Researcher: The target is a YciI family protein from Planomicrobium okeanokoites.

Target sequence: MKYLCLGYYNKEKMDALPTEEVEGIMLECQTHIKNLYSSSNVLMDVGISQEVHRLKRVNGEIQTESGMPNQLEKVIGSAFILEAENMDKAIQIASLHPTVQVKRGEQLGWEIEIFAIDSFDLKE

Starting nanobody, numbered sequentially along its chain: EVQLVESGGGLVQAGESLRLSCAASGSILSHWFLGWYRQPPGKQREGVAAIIGWSRIRYAESVKGRFAISKANAKNTVYLQMNSLRPEDTAVYYCKVWDRYQFYWGQGTQVTVSS

Predicted complex (target, then binder):
């Protein structure tokens, strides 16, 4: 079965970090992601830019908004797809991800959500 | 694999301006970390400017108000506009980017500012 994993962080807390600390945290993440890739079936991994546009239907028209709504604290920073026998196994694999392995992440609002994928269709 | 090519360095007089470019290939520049560093003669490499996370821009105190970092996603390029250059800005300038789970460095471009 395939699982979609979404990695989140707290925007204000991340934005407050000094440049040197950001670099150090990113290097720490690199170690854990290498471990994840060597030991698990990760089918897709994407870094997500924080530029966001939202489309919705309002009074019969499609409207576009850009930017995050004010006061949102939780922001998606990454997404990955892994293959596992079941959800328990998917949780074990996702637990290797830097989002939950890097201790500093606790103070920075890092978390992972894991969704079972009901349908999966790759074009070409 | 990301490759970074810096350009725009050279010899200039104090008070003049230069614009450095760092063109990336193999990846999209909309990443968590885009930065410029410099290594003055006989000194360690130091941070100059960075774009971190959601468009947070940081500058070293010594360049604040004189330098501006920017990016052009359509050209896959990060820039460093350097105004009011001083002899102490003389250094090899490097770009540094984060792509996926790895830092990449450019090869460097020499900036020399004469008095």
């Amino acid at each position: 079965m395939k699982y979609l994993c979404l990695g989140y962080y707290n925007k204000e807390k991340m934005d407050a970090l000094p440049t040197e600390e950001v670099e150090g945290i990113m290097l720490e993440c690199q170690t854990h992601i290498k471990n994840l890739y060597s030991s698990s079936n990760v089918l897709m991994d994407v870094g997500i830019s924080q530029e966001v546009h939202r489309l919705k239907r309002v009074n019969g028209e499609i409207q576009t908004e850009s930017g995050m709504p004010n006061q949102l604290e939780k922001v998606i920073g990454s997404a990955f797809i892994l293959e596992a026998e079941n959800m328990d196994k998917a949780i074990q694999i996702a637990s290797l991800h830097p989002t939950v392995q890097v201790k500093r992440g606790e103070q920075l609002g890092w978390e992972i959500e894991i969704f079972a994928i009901d349908s999966f269709d790759l074009k070409e | 694999e990301v490759q970074l090519v810096e350009s725009g360095g050279g010899l200039v007089q104090a008070g003049e301006s230069l614009r450095l470019s760092c063109a990336a290939s193999g990846s999209i520049l909309s990443h968590w970390f885009l930065g410029w560093y410099r290594q003055p003669p006989g000194k360690q490499r130091e941070g100059v400017a960075a774009i971190i996370g959601w468009s947070r821009i940081r500058y070293a105190e010594s360049v604040k108000g004189r330098f501006a970092i920017s990016k052009a996603n359509a050209k896959n390029t990060v820039y460093l506009q350097m105004n009011s250059l001083r002899p102490e800005d003389t250094a090899v300038y490097y770009c540094k980017v984060w792509d996926r789970y790895q830092f990449y460095w450019g090869q460097g471009t020499q900036v020399t500012v004469s008095s």

Modeller: All structures and binding effects discussed here are computed, not measured.

Researcher: Does changing the binder's S to R at position 30 and W to Y at position 32 do anything to binding?

Modeller: Not really; the prediction is neutral, so the starting sequence remains the working design. In CDR1, the smaller ring at 32 trades target Y9 for target V22 and M26, while position 30 finds no lasting partner either way.

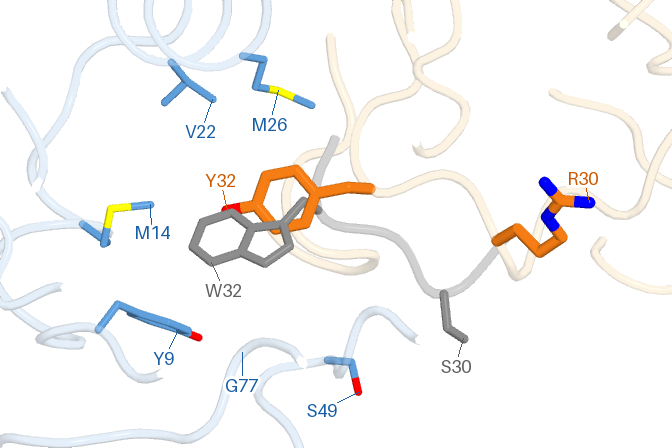
S to R at position 30 and W to Y at position 32, with old side chains gray, new ones orange, and target residues including Y9, V22 and M26 blue. These views use one predicted model apiece and draw its polar contacts as dashes; the text follows the consensus of the predictions, so the two can differ.

Researcher: Briefly: R to K at position 56, Q to E at position 102, and binding?

Modeller: Predicted binding improves, and both changes are kept. CDR2 residue 56 loses its salt bridge to target D15, and CDR3 residue 102 still only grazes target Q30. Binder G53 and W54 gain backbone hydrogen bonds to target Q50 and Y9, so the benefit may come from CDR2 resettling.

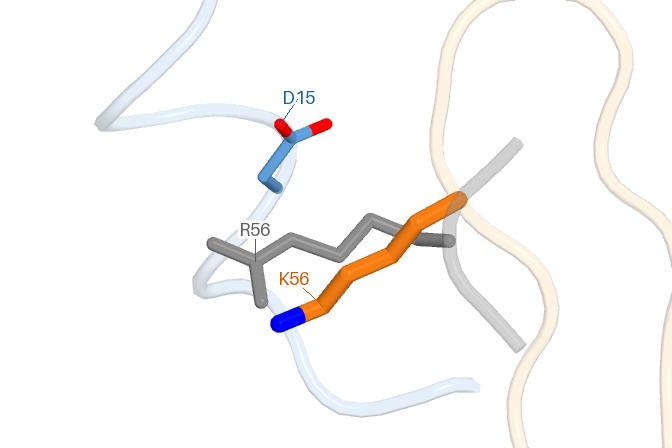
R to K at position 56, beside target D15.

Researcher: Would F to V at position 33, G to A at 53 and R to A at 58 make a stronger or weaker candidate?

Modeller: Far weaker, the prediction suggests, so the working design stands. No reliable bound structure emerges. The changes remove a ring lying against target T19, E23 and M26 and a hydrogen bond to target L17's backbone, and may constrain the loop at 53.

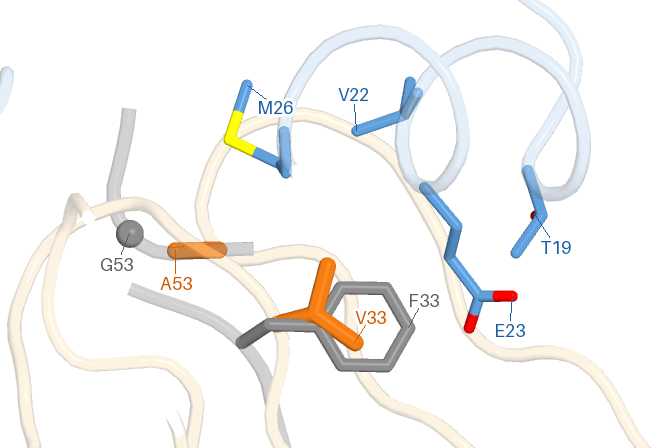
F to V at position 33 and G to A at 53, with target T19, E23 and M26.

Researcher: Tell me whether W to Y at position 32, S to D at 55 and R to K at 58 leave binding better or worse.

Modeller: Better, as modelled, and this becomes the working design. Binder Y32 moves from target G47 to M26. Binder D55 swaps a hydrogen bond to target D15 for a salt bridge to target K11, though D15's like charge stays close. Binder K58 bonds to the target backbone at D15 as well as L17. Any of these could contribute.

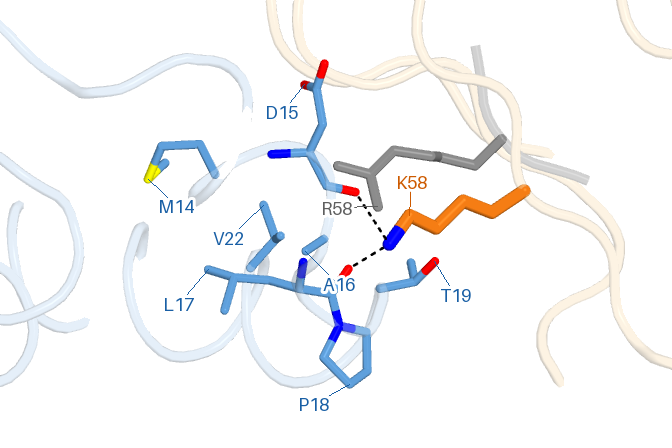
R to K at position 58, near target D15 and L17.

Researcher: Do F to H at position 33 and K to A at 58 sacrifice binding strength?

Modeller: Yes, predicted strength falls sharply, and neither is kept. The more polar histidine loses phenylalanine's packing against target T19, E23 and M26. Alanine cannot make lysine's bonds to the target backbone, and although binder K56 takes them over, that apparently fails to compensate.

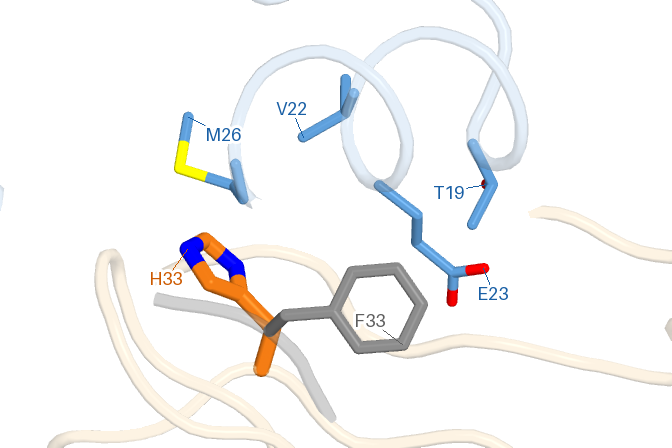
F to H at position 33, with target T19, E23 and M26.

Researcher: Do H to L at position 31, Y to W at 32, I to L at 52 and K to R at 56 improve binding?

Modeller: No, computed binding worsens, so they are dropped. Binder residue 32 leaves target M26 for G77, residue 52 loses target T19, and residue 31 merely brushes target S49. Binder R56 adds a salt bridge to target D15 and backbone bonds, so extra contacts alone are no guarantee.

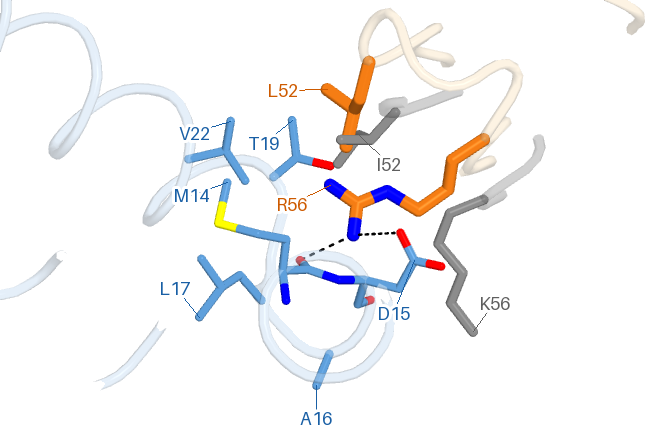
K to R at position 56 and I to L at 52, near target D15, T19 and V22.

Researcher: Does K to R at both positions 56 and 58 affect binding at all?

Modeller: Yes, it weakens predicted binding, so both lysines stay. Binder R56 bonds to the target backbone at M14, D15 and L17, while residue 58 loses its bond to L17. The two bulkier arginines may compete for one short stretch of backbone.

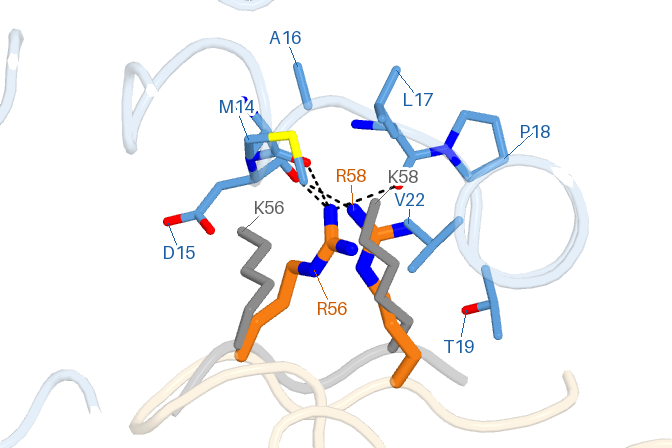
K to R at positions 56 and 58, beside target M14, D15 and L17.

Researcher: In brief, what about S to R at position 30 with D to W at 99?

Modeller: Modelled binding improves, and both carry forward. Binder R30 only skims target S49, residue 99 has no steady partner before or after, and binder W54 gains contact with target M68. These contacts don't clearly explain the gain.

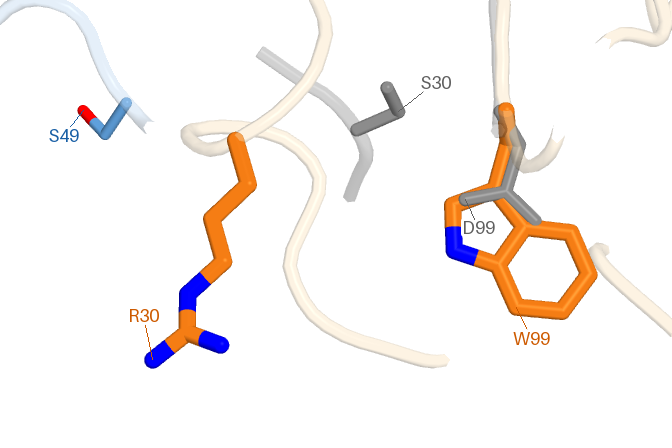
S to R at position 30 and D to W at 99, with target S49 and the old binder laid onto the new pose.

Researcher: Is a variant with R to K at position 30, D to Y at 55 and K to L at 58 stronger or weaker?

Modeller: Much weaker in the prediction, and it is set aside. Binder Y55 hydrogen-bonds to target K11 and D15 but gives up the salt bridge. Binder L58 rests against target T19 without lysine's backbone bonds, and residue 30 slips off target S49. Losing the two charged groups plausibly outweighs the new contacts.

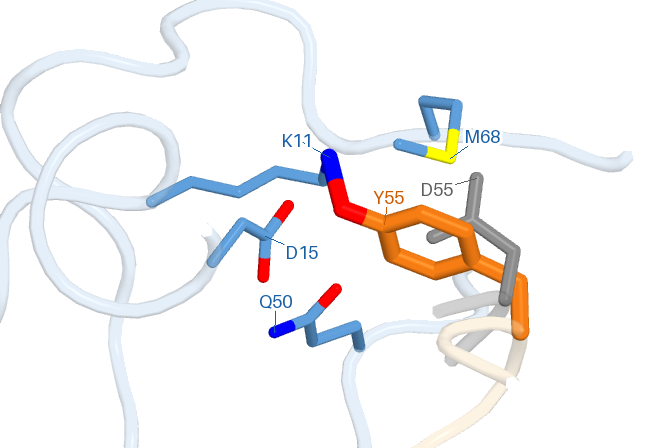
D to Y at position 55, among target K11, D15 and M68.

Researcher: Do I to A at position 28 and W to G at 54 leave binding better or worse?

Modeller: Better, by prediction, and both join the working design. Position 28 has no stable target contact either way, while glycine gives up tryptophan's packing against target Q50, E51 and M68. Binder R30 settles against target S49. Glycine's flexibility might ease the CDR2 turn, but the contacts alone don't account for the result.

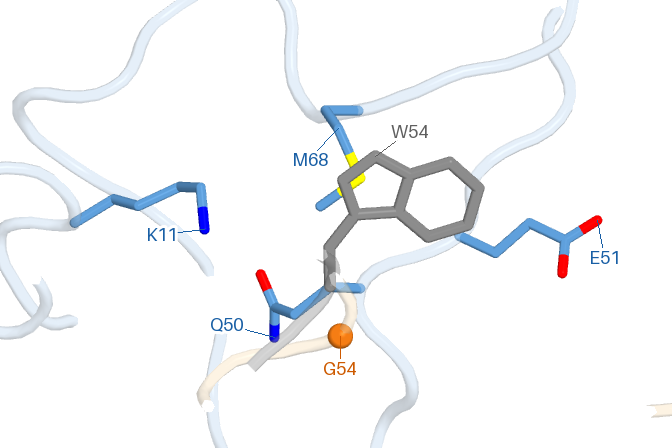
W to G at position 54, with target Q50, E51 and M68.

Researcher: Is strength sacrificed by F to L at position 33 and L to V at 34?

Modeller: No, expected strength is preserved, though the working design stays as it is. Binder L33 loses target T19 but holds E23 and M26, and residue 34 still has no steady contact. An aromatic ring therefore seems dispensable at 33.

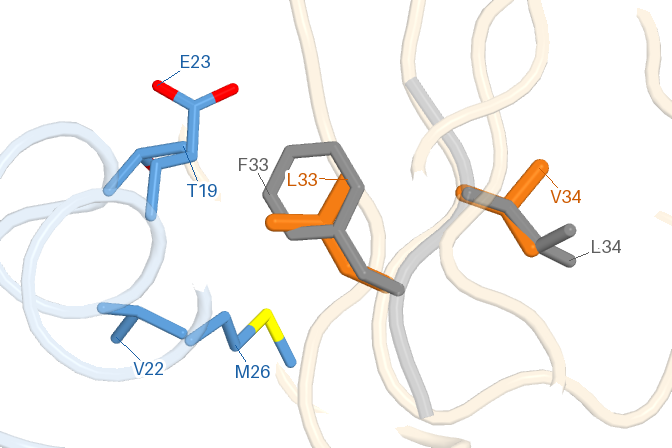
F to L at position 33 and L to V at 34, with target T19, E23 and M26.

Researcher: Does binding improve with Y to R at position 32, G to Y at 53, Y to M at 101 and F to W at 103?

Modeller: No, it is predicted to be far worse, and none is kept. Binder R32 exchanges packing against target Y9, M14 and M26 for a bond to target G77's backbone, and binder W103 loses target L27. Binder Y53 trades a bond to target K11 for packing, while M101 retains tyrosine's partners. Lost hydrophobic cover is one possible cause.

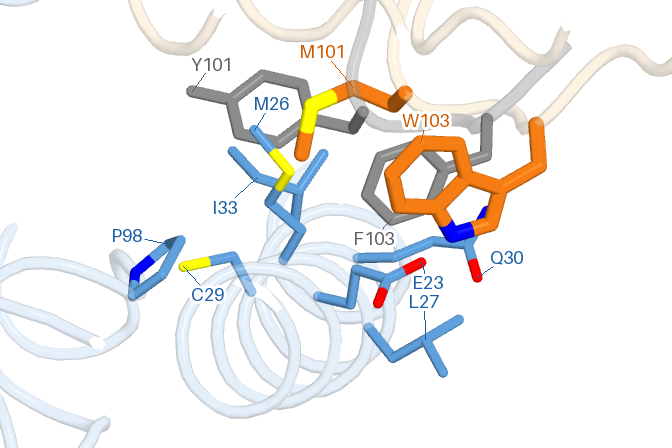
Y to M at position 101 and F to W at 103, along target M26, L27, Q30 and I33.

Researcher: Do Y to P at position 32, F to I at 33 and Y to N at 101 do anything to binding?

Modeller: Yes, they greatly weaken modelled binding and are discarded. Binder P32 loses target Y9 and M14, residue 33 loses target T19 and M26 while gaining V22, and binder N101 loses target C29. An added hydrogen bond to target Q30 seems a poor exchange for three rings.

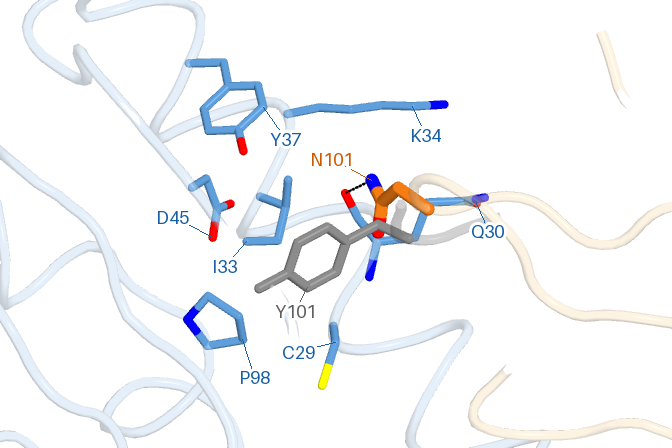
Y to N at position 101, near target C29, Q30 and I33.

Researcher: Briefly: H to G at position 31, F to L at 33, L to V at 34 and I to L at 52?

Modeller: They improve predicted binding, and all four carry forward. The changes at 33 and 34 are neutral as a pair, which points to 31, 52 or the combination. Binder L33 again holds target E23 and M26, but G31 has no steady partner and L52 loosens from target T19 and V22, leaving the gain unexplained.

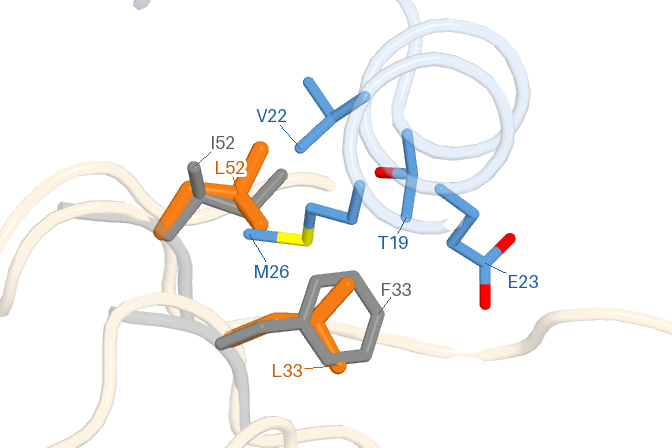
F to L at position 33 and I to L at 52, with target T19, V22, E23 and M26.

Researcher: Would K to R at position 56 and W to M at 98 give a stronger or weaker candidate?

Modeller: A far weaker one, as computed, so neither stays. Residue 56 still lies against target D15. Binder M98 keeps target M26 but loses Q30, binder E102 loses its bond to that glutamine, and binder L33 leaves M26. The broad tryptophan ring may organize this patch.

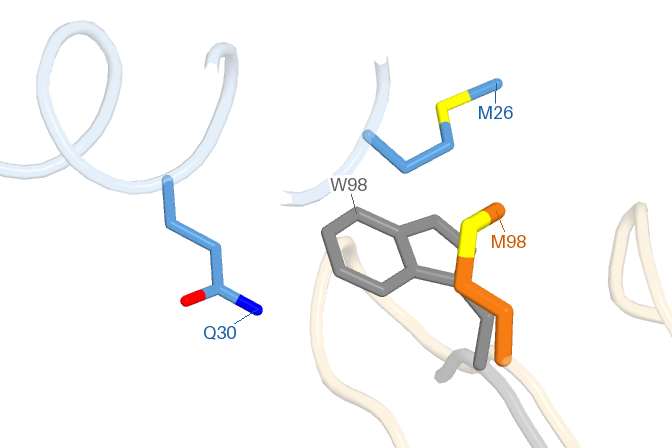
W to M at position 98, beside target M26 and Q30.

Researcher: Is binding better or worse with L to F at position 33 and K to L at 58?

Modeller: Worse, in the prediction, and the working design holds. Binder F33 regains target T19, but L58 cannot hydrogen-bond to the backbone of target D15 and L17. Since phenylalanine serves well in earlier designs, losing lysine is the likelier cause.

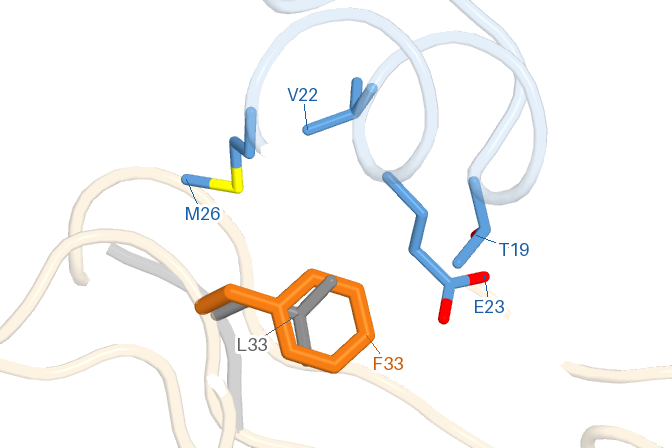
L to F at position 33, with target T19, E23 and M26.

Researcher: Do R to Y at position 30, Y to D at 32 and D to S at 55 cost binding strength?

Modeller: Yes, predicted strength drops, so they are not kept. Binder Y30 leans on target S49, but D32 loses packing against target Y9, M14, V22 and M26, and binder S55 loses the salt bridge to target K11. A short, charged aspartate probably suits that hydrophobic patch poorly.

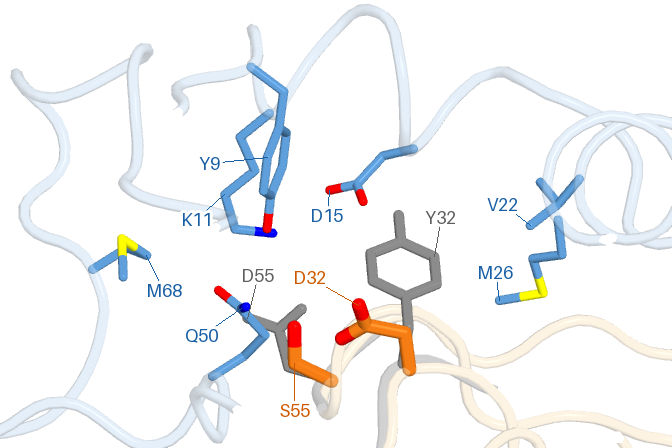
Y to D at position 32 and D to S at 55, with target Y9, K11 and M26.

Researcher: Do L to F at position 52, G to P at 54 and Y to N at 101 improve binding?

Modeller: No, modelled binding is much worse, and the variant is dropped. Binder F52 gains packing against target T19 and V22, and binder P54 against target K11 and M68. However, binder N101 loses target C29 and binder L33 loses target E23. Proline may also stiffen CDR2 unfavorably.

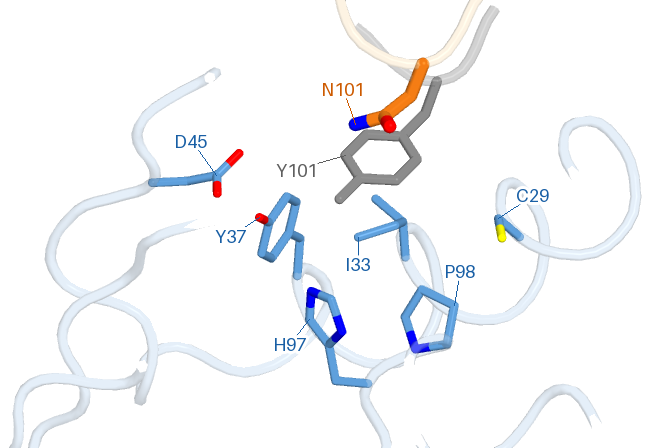
Y to N at position 101, with target C29, I33 and P98.

Researcher: Does binding change with R to S at position 30, A to R at 50, D to M at 55 and F to R at 103?

Modeller: Yes, it is expected to weaken greatly, so none carries forward. With no dependable bound structure, the new contacts are unknown. The changes remove the salt bridge to target K11 and the ring covering target E23, M26 and L27, while binder R50 might crowd target T19.

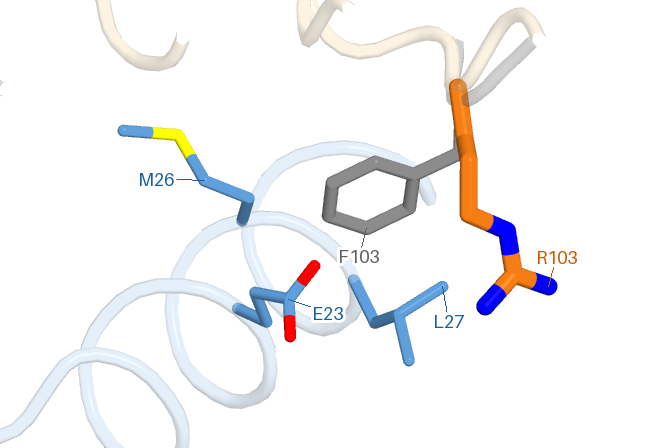
F to R at position 103, with target E23, M26 and L27.

Researcher: Which design is best overall?

Modeller: The current working design, predicted to bind far better than the start: EVQLVESGGGLVQAGESLRLSCAASGSALRGYLVGWYRQPPGKQREGVAAILGGDKIKYAESVKGRFAISKANAKNTVYLQMNSLRPEDTAVYYCKVWWRYEFYWGQGTQVTVSS

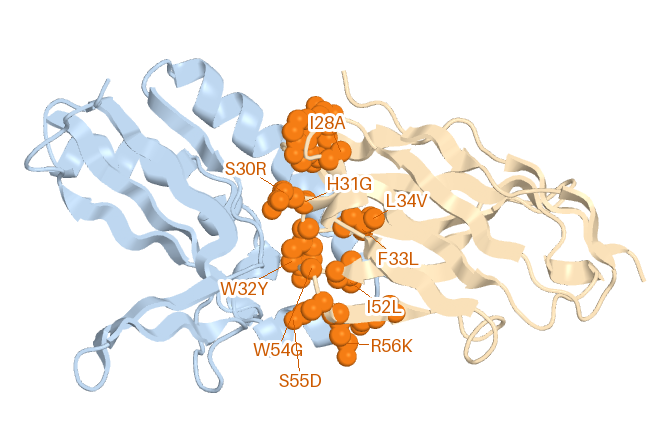
The final complex, with the target pale blue, the binder pale orange and side chains that differ from the start as orange spheres.

Researcher: What does this target want from a binder?

Modeller: The predictions favor hydrophobic cover around target M26, supplied by binder Y32, L33 or F33, W98 and F103, with binder Y101 extending it to target C29 and I33. Polar contacts border that patch. Binder Y37 and K96, never varied here, hold target E23, and binder E102 bonds to target Q30. In CDR2, the favored designs have an acid at 55 for target K11, lysines at 56 and 58 along target D15 to L17, and glycines at 53 and 54.

Because the changes come in groups, individual preferences remain inferences. Still, the predictions favor avoiding charged or small polar replacements in the hydrophobic patch, arginine at 56, and side chains at 58 that cannot donate hydrogen bonds.